The target is an HPt domain-containing protein from Flavobacteriaceae.

Target sequence: MEKPNLNYINNLSGNDDAFRGKIINTLKKELPKEVKEYYDQIEKGYFTEAAQIIHKIKHKIGIMGMEKSYYLTEEFERNLKNQSADSNAELKVEFNKILSTMQDFVDSL

Starting nanobody, numbered sequentially along its chain: QLQLVESGGGLVQAGGSMRLSCAASRNIDFLFMGWHRQAPGKQRELVAKIVLGLTDYADSVKGRFTISRDNTKNTVYLQMNSLKVEDTAVYYCAAFEPPAGRQYWGQGTQVTVSS

This is the structural model for those sequences.
Amino acid sequence: MEKPNLNYINNLSGNDDAFRGKIINTLKKELPKEVKEYYDQIEKGYFTEAAQIIHKIKHKIGIMGMEKSYYLTEEFERNLKNQSADSNAELKVEFNKILSTMQDFVDSL
Amino acid sequence: QLQLVESGGGLVQAGGSMRLSCAASRNIDFLFMGWHRQAPGKQRELVAKIVLGLTDYADSVKGRFTISRDNTKNTVYLQMNSLKVEDTAVYYCAAFEPPAGRQYWGQGTQVTVSS
Repeated sequence: MEKPNLNYINNLSGNDDAFRGKIINTLKKELPKEVKEYYDQIEKGYFTEAAQIIHKIKHKIGIMGMEKSYYLTEEFERNLKNQSADSNAELKVEFNKILSTMQDFVDSL
Repeated sequence: QLQLVESGGGLVQAGGSMRLSCAASRNIDFLFMGWHRQAPGKQRELVAKIVLGLTDYADSVKGRFTISRDNTKNTVYLQMNSLKVEDTAVYYCAAFEPPAGRQYWGQGTQVTVSS
């Protein structure tokens, strides 16, 4: 499983601990809401709406340095926008693992 | 690759205002954007940055400068108010692109503040 990290956030913040803290607090506030909304939209079959939430989550995946997960998420987002049936089930399972990993990491901060 | 083009610089009297623009060659939704400046004989310094909608500023410009972005135009702005002679510099737009971690720079725009 690809592991999240703070390398990008640390580089962007430098020695500014207050700004780093604001970024981390933003992740802690926004990620649980976005994950909950994603599961709600997916459960209801609102695939276009789910893709919009995935778009926001994808940004956070990138800032936490999860490059492989970022591109997998981008494929999943694209597939939901196009309503393709082919790889959605597999990508959905992998995306759920990515979300769990992100939430555990952000909770530990 | 990403290209950044600054515009809006020029000559302005002390106490005046100026807005710089930085046009990006592609979508900037995921880019962390910033403005840096380099005065003659000095090191380039960070002026302002915007990351996940959060803004931060160098102490020397707090309360006077505002960074903003318009994702529909792929453009980042720096609104500069209450300009001082000390603000004279070449201003550079910068972008930091996750997940790859690449940094991109524009060619700069000159701002000259006269007394």

All the structures and binding effects we discuss are computed predictions, and none has been measured.

## Candidate 1

According to the prediction, Phe32His/Asp56Val leaves the binder about as good at holding the target. In CDR1, His32 trades contact with target His59 for a hydrogen bond to target Tyr8. In CDR2, Val56 removes a negative charge beside target Asp16. However, CDR3 loses its backbone hydrogen bonds to Tyr8, so gains and losses may cancel. The start remains the current lead.

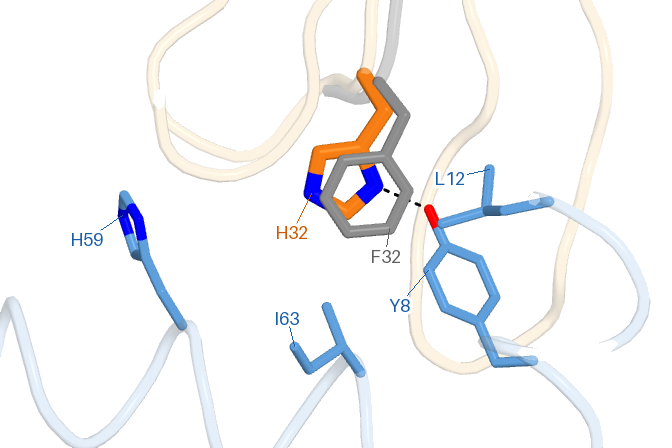
Phe32His, with the old side chain gray, the new one orange, and target Tyr8, Leu12, His59 and Ile63 blue. Only one of the repeated predictions is pictured each time, with dashes for its possible hydrogen bonds; the text counts only contacts that most of the models share.

## Candidate 2

For the Phe32Tyr variant, predicted binding strength grows greatly. The ring still lies against target Leu12 and Ile63, and its added hydroxyl can now hydrogen-bond to the backbone of target His59. That bond plausibly gives tyrosine its advantage over phenylalanine here. This becomes the current lead.

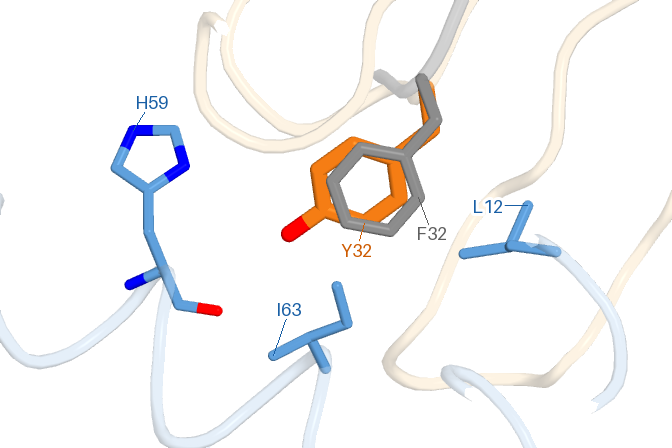
Phe32Tyr beside target Leu12, His59 and Ile63.

## Candidate 3

Tyr32Val/Gly101Asp: a worse binder, as predicted from the structure. Val32 touches target Tyr8 and Leu12 but no longer reaches His59 or Ile63. In CDR3, position 101 loses its backbone hydrogen bond to target Tyr8. Either substitution could be responsible, and we keep neither.

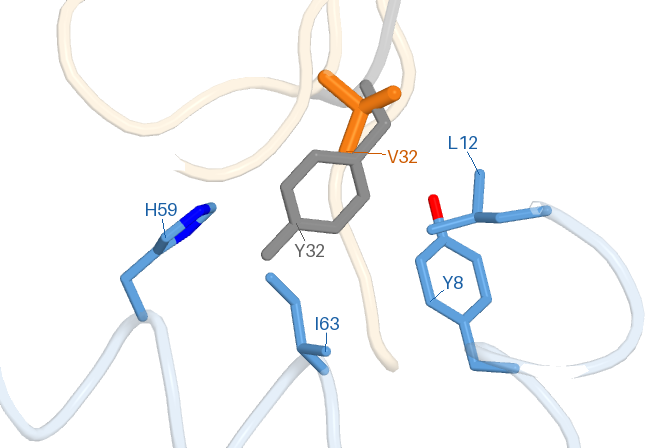
Tyr32Val with target Tyr8, Leu12, His59 and Ile63.

## Candidate 4

Upon Leu54Asp/Gly101Ser, the complex is expected to form far less readily. Leu54 in CDR2 covers target Phe19, Lys22 and Ile23. Aspartate hydrogen-bonds to target Thr26 but abandons Phe19 and Ile23, probably a poor exchange on so oily a surface. Binder positions 101 and 32 also lose their hydrogen bonds to the target. The current lead stands.

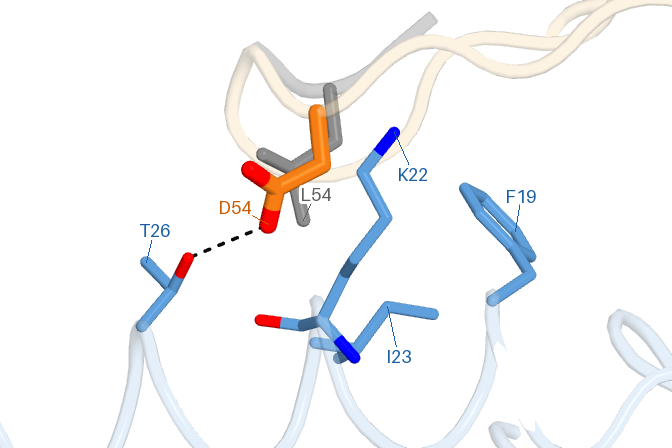
Leu54Asp near target Phe19, Lys22, Ile23 and Thr26.

## Candidate 5

The Leu52Phe variant is modelled to bind far less tightly than the current lead. Leucine at this CDR2 position rests on target Ile63, while phenylalanine also reaches Ile23, Thr26 and Leu27. But binder Tyr32 loses its hold on target His59 and Ile63, and binder Phe30 leaves target Lys58. The larger ring seems to gain contacts at its neighbours' expense, so leucine stays.

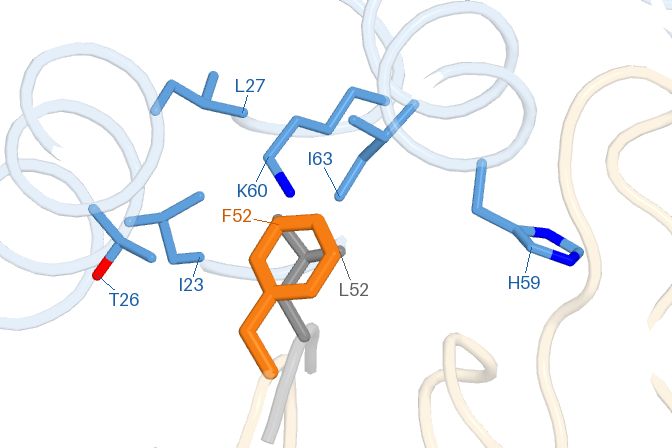
Leu52Phe among target Ile23, Thr26, Leu27, His59, Lys60 and Ile63.

## Candidate 6

According to the prediction, Pro99Val makes the binder much worse at holding the target. Valine keeps proline's contacts with target Tyr70 and Tyr71 and adds Gly62 and Glu67, yet CDR1 loses hydrogen bonds to target His55 and His59. Proline restricts the backbone, and may shape CDR3 so that the other loops sit well. We retain it.

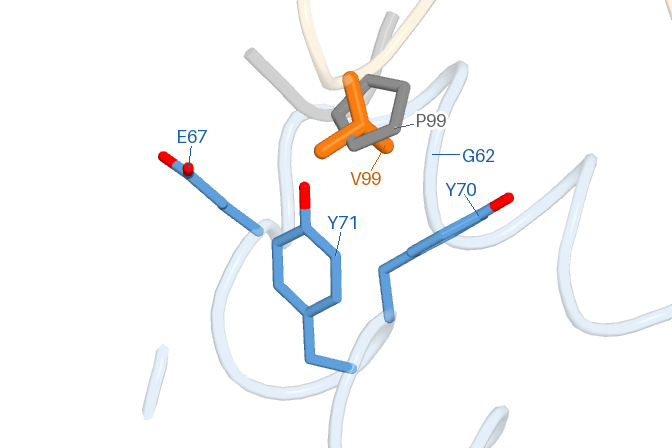
Pro99Val beside target Gly62, Glu67, Tyr70 and Tyr71.

## Candidate 7

For Asp29Ile/Pro98Ser, computed binding strength shrinks sharply. In CDR1, isoleucine cannot reproduce aspartate's hydrogen bond to target His55. In CDR3, Ser98 loses the backbone bond to target Tyr8 and only grazes Gly62. Binder Phe30 also comes away from the target. With both loops disturbed, we cannot divide the blame, and both substitutions are dropped.

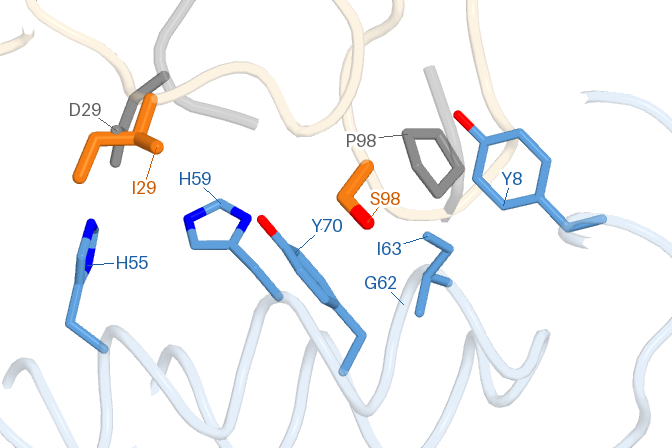
Asp29Ile/Pro98Ser with target Tyr8, His55, His59, Gly62, Ile63 and Tyr70.

## Candidate 8

Thr55Val/Ala100Lys: a better binder in the prediction. Position 55 in CDR2 only skims target Phe19, before and after. Lys100 in CDR3 sits loosely near target Tyr8, Glu67 and Tyr71. Attraction to the glutamate may help, but these faint contacts do not settle the matter. Both substitutions enter the current lead.

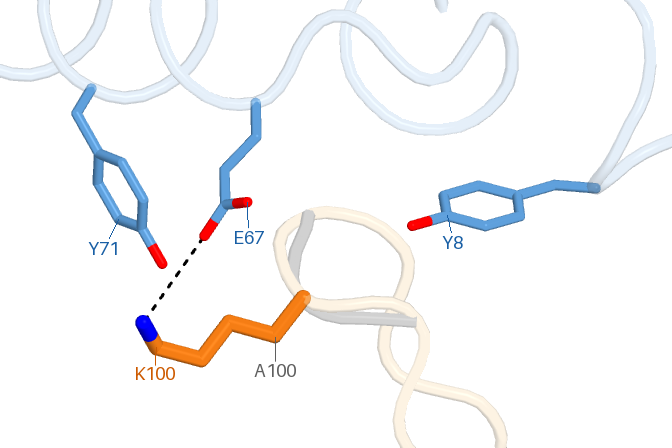
Ala100Lys near target Tyr8, Glu67 and Tyr71.

## Candidate 9

Upon Phe30Leu/Lys100Arg, the complex is predicted to form about as readily. Arg100 makes a salt bridge with target Glu67 and a hydrogen bond to Tyr71. Meanwhile, the smaller Leu30 keeps target His55 and His59 but gives up Lys58 and Tyr70. The effects may offset each other, and the current lead is unchanged.

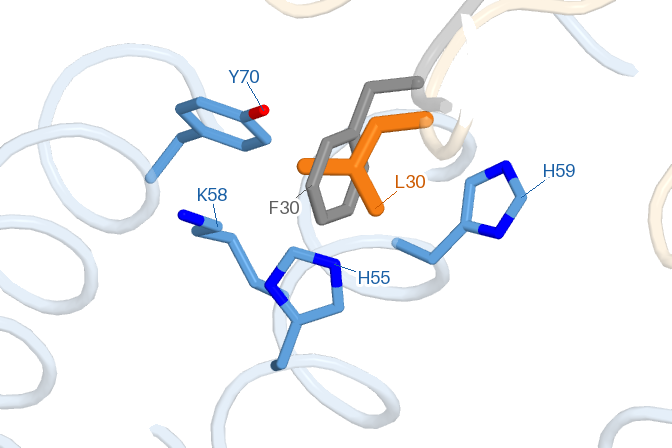
Phe30Leu beside target His55, Lys58, His59 and Tyr70.

## Candidate 10

The Phe30Asn/Asp56Asn variant is computed to bind more tightly than the current lead, and replaces it. Asn56 stays against target Phe19 and turns a like-charge encounter with target Asp16 into a hydrogen bond. Asn30 rests only on target His59, to which binder Asp29 now hydrogen-bonds. Relief of repulsion is an appealing explanation, although the two substitutions arrive together.

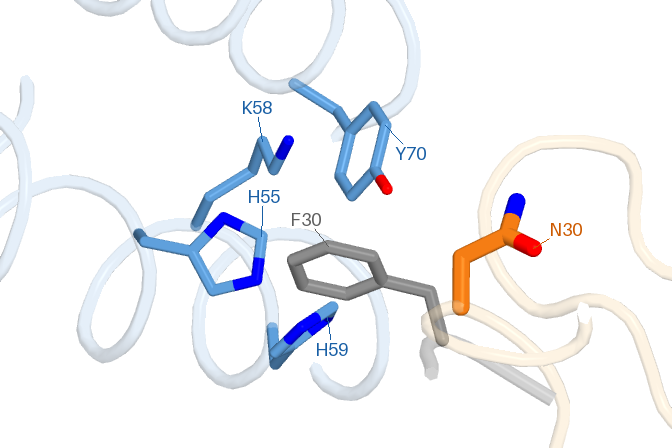
Phe30Asn with target His55, Lys58, His59 and Tyr70.

## Candidate 11

According to the prediction, Val55Thr makes the binder hardly better or worse at holding the target. Either side chain just brushes target Phe19. This reversal suggests that Lys100 mattered more in candidate 8. We continue with Val55.

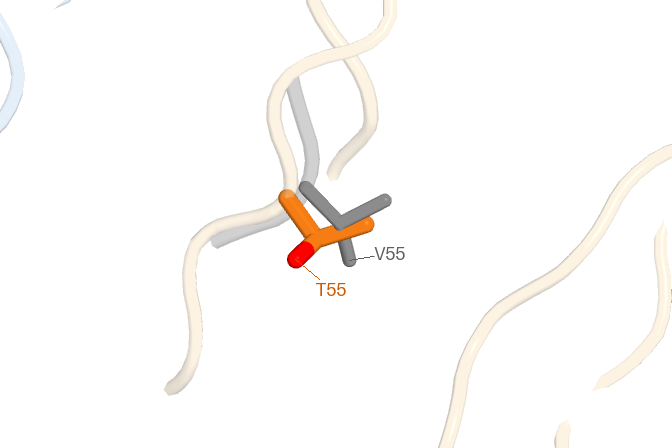
Val55Thr, with no target residue near enough to draw.

## Candidate 12

For Asn30Phe/Phe96Leu, modelled binding strength falls steeply. Phe30 spreads over target His55, Lys56 and His59, and Leu96 in CDR3 still meets target Tyr8 and Leu12, adding a backbone bond to Tyr8. The cost may lie elsewhere, since binder Asp29 and Tyr32 lose their hydrogen bonds to target His55 and His59, respectively. Neither substitution is kept.

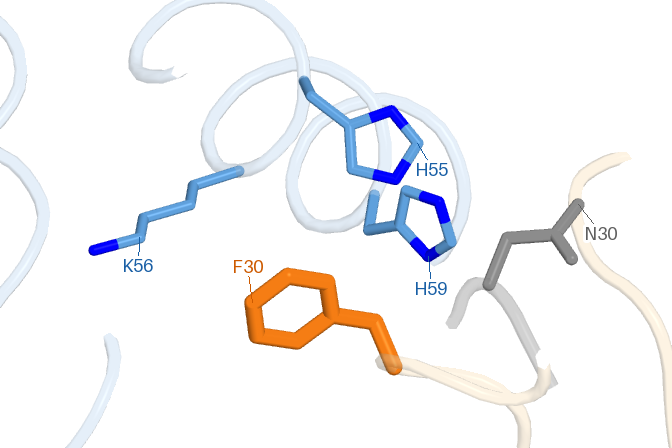
Asn30Phe beside target His55, Lys56 and His59, with the old binder laid onto the new pose.

## Candidate 13

Val51Ala/Phe96Trp: a far worse binder, by prediction. Val51 in CDR2 nestles among target Leu12, Phe19 and Ile23, whereas alanine scarcely reaches Leu12. Trp96 keeps target Leu12 but exchanges Tyr8 for Asn11. Lost hydrophobic packing probably outweighs a new salt bridge from binder Lys100 to target Glu67. The current lead holds.

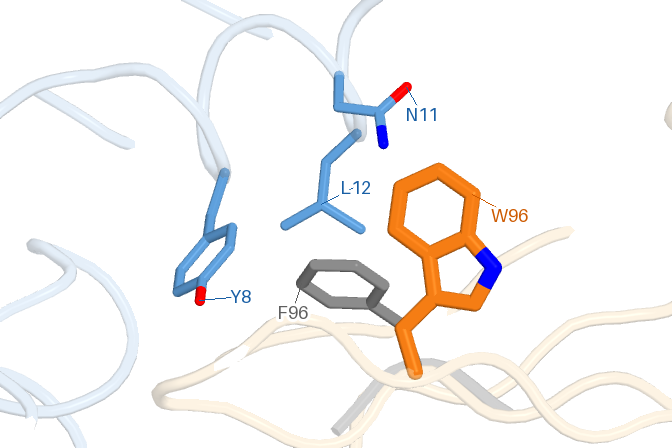
Phe96Trp near target Tyr8, Asn11 and Leu12.

## Candidate 14

Upon Tyr32Ala/Lys49Gln, the complex is expected to form more readily. Ala32 touches only target Leu12, giving up Ile63 and the His59 backbone bond. Gln49 in CDR2, like lysine, bonds to the backbone of target Leu12 and lies against Phe19.

Now consider the rest of the binder. Leu52 reaches target His59, Pro98 reaches target Ile63, and Lys100 pairs with target Glu67, although Asp29 loses its bond to His59. The loops may be settling differently, making the tyrosine dispensable. We carry both substitutions forward without crediting either alone.

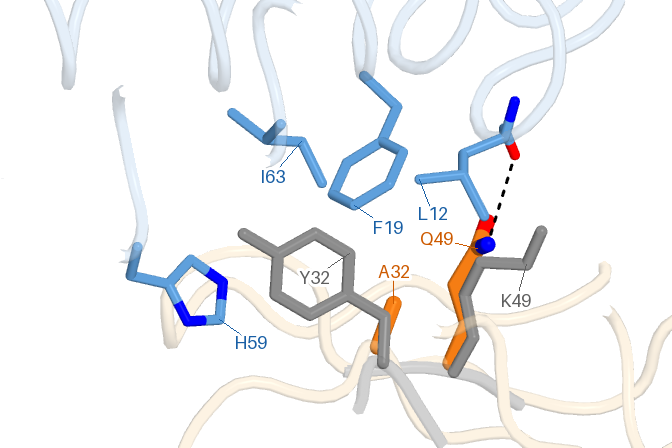
Tyr32Ala/Lys49Gln with target Leu12, Phe19, His59 and Ile63.

## Candidate 15

The Val55Met variant is predicted to bind about as tightly as the current lead. Even this longer side chain makes only glancing contact with target Phe19, as we might expect at the rim of an interface. Valine stays.

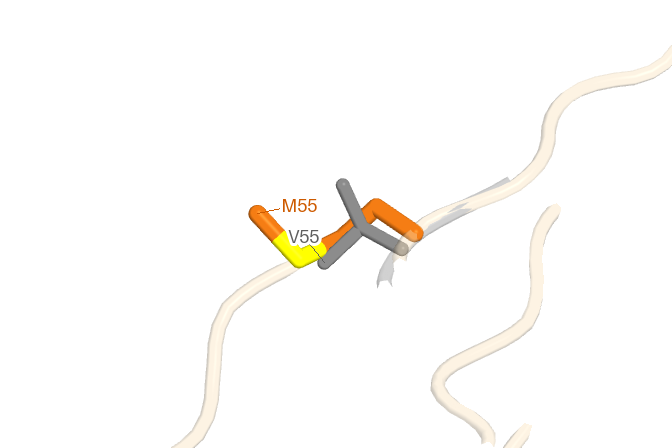
Val55Met, with no target residue close enough to show.

## Candidate 16

According to the prediction, Asn56Tyr/Phe96Leu makes the binder worse at holding the target. Tyr56 retains target Phe19 but loses the hydrogen bond to Asp16. Leu96 adds contact with target Asn11 and a backbone bond to Tyr8, while binder Asn30, Gln49 and Pro98 let go of target Tyr70, Phe19 and Ile63, respectively. These losses may outweigh the gains, and we keep neither substitution.

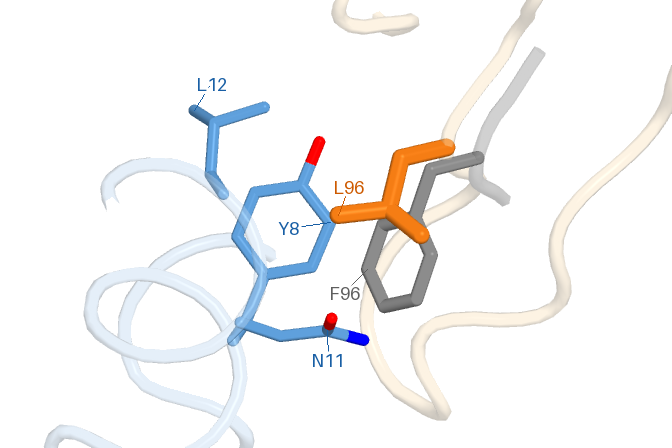
Phe96Leu beside target Tyr8, Asn11 and Leu12.

## What this target wants

The best design of the series is candidate 14. It differs from the start by Phe30Asn/Phe32Ala/Lys49Gln/Thr55Val/Asp56Asn/Ala100Lys and is predicted to bind far better, with a confidently modelled interface.

Final sequence: QLQLVESGGGLVQAGGSMRLSCAASRNIDNLAMGWHRQAPGKQRELVAQIVLGLVNYADSVKGRFTISRDNTKNTVYLQMNSLKVEDTAVYYCAAFEPPKGRQYWGQGTQVTVSS

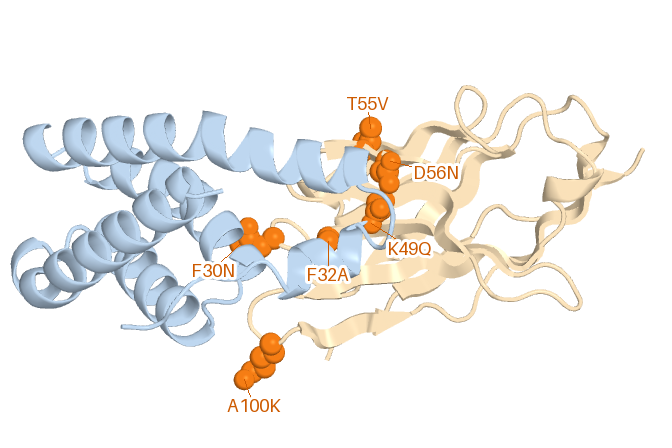
The final complex, with the target pale blue, the binder pale orange, and side chains that differ from the start as orange spheres.

The predictions favor a closely fitted hydrophobic centre. Binder Val51, Leu52 and Leu54 supply medium-sized aliphatic side chains for the helical surface formed by target Leu12, Phe19, Ile23, Leu27 and Ile63. In CDR3, the preference is for Phe96 against target Tyr8 and Leu12, Pro99 against target Tyr70 and Tyr71, and Pro98 and Gly101 offering backbone hydrogen bonds to Tyr8.

Around that centre, they favor complementary polar partners: Asp29 for target His55, Asn30 for target Tyr70, Gln49 for the target Leu12 backbone, neutral Asn56 for target Asp16, and a positive charge at position 100 for target Glu67. Binder position 55 is tolerant. Position 32 depends on context, with tyrosine beating phenylalanine and alanine doing well alongside Gln49.

The predictions argue most directly against phenylalanine at binder position 52 and valine in place of Pro99. Paired substitutions also caution against shrinking Val51, charging position 54, or replacing Asp29, Phe96, Pro98 or Gly101. Throughout, they favor a fit that suits all three loops over extra contacts at any one residue.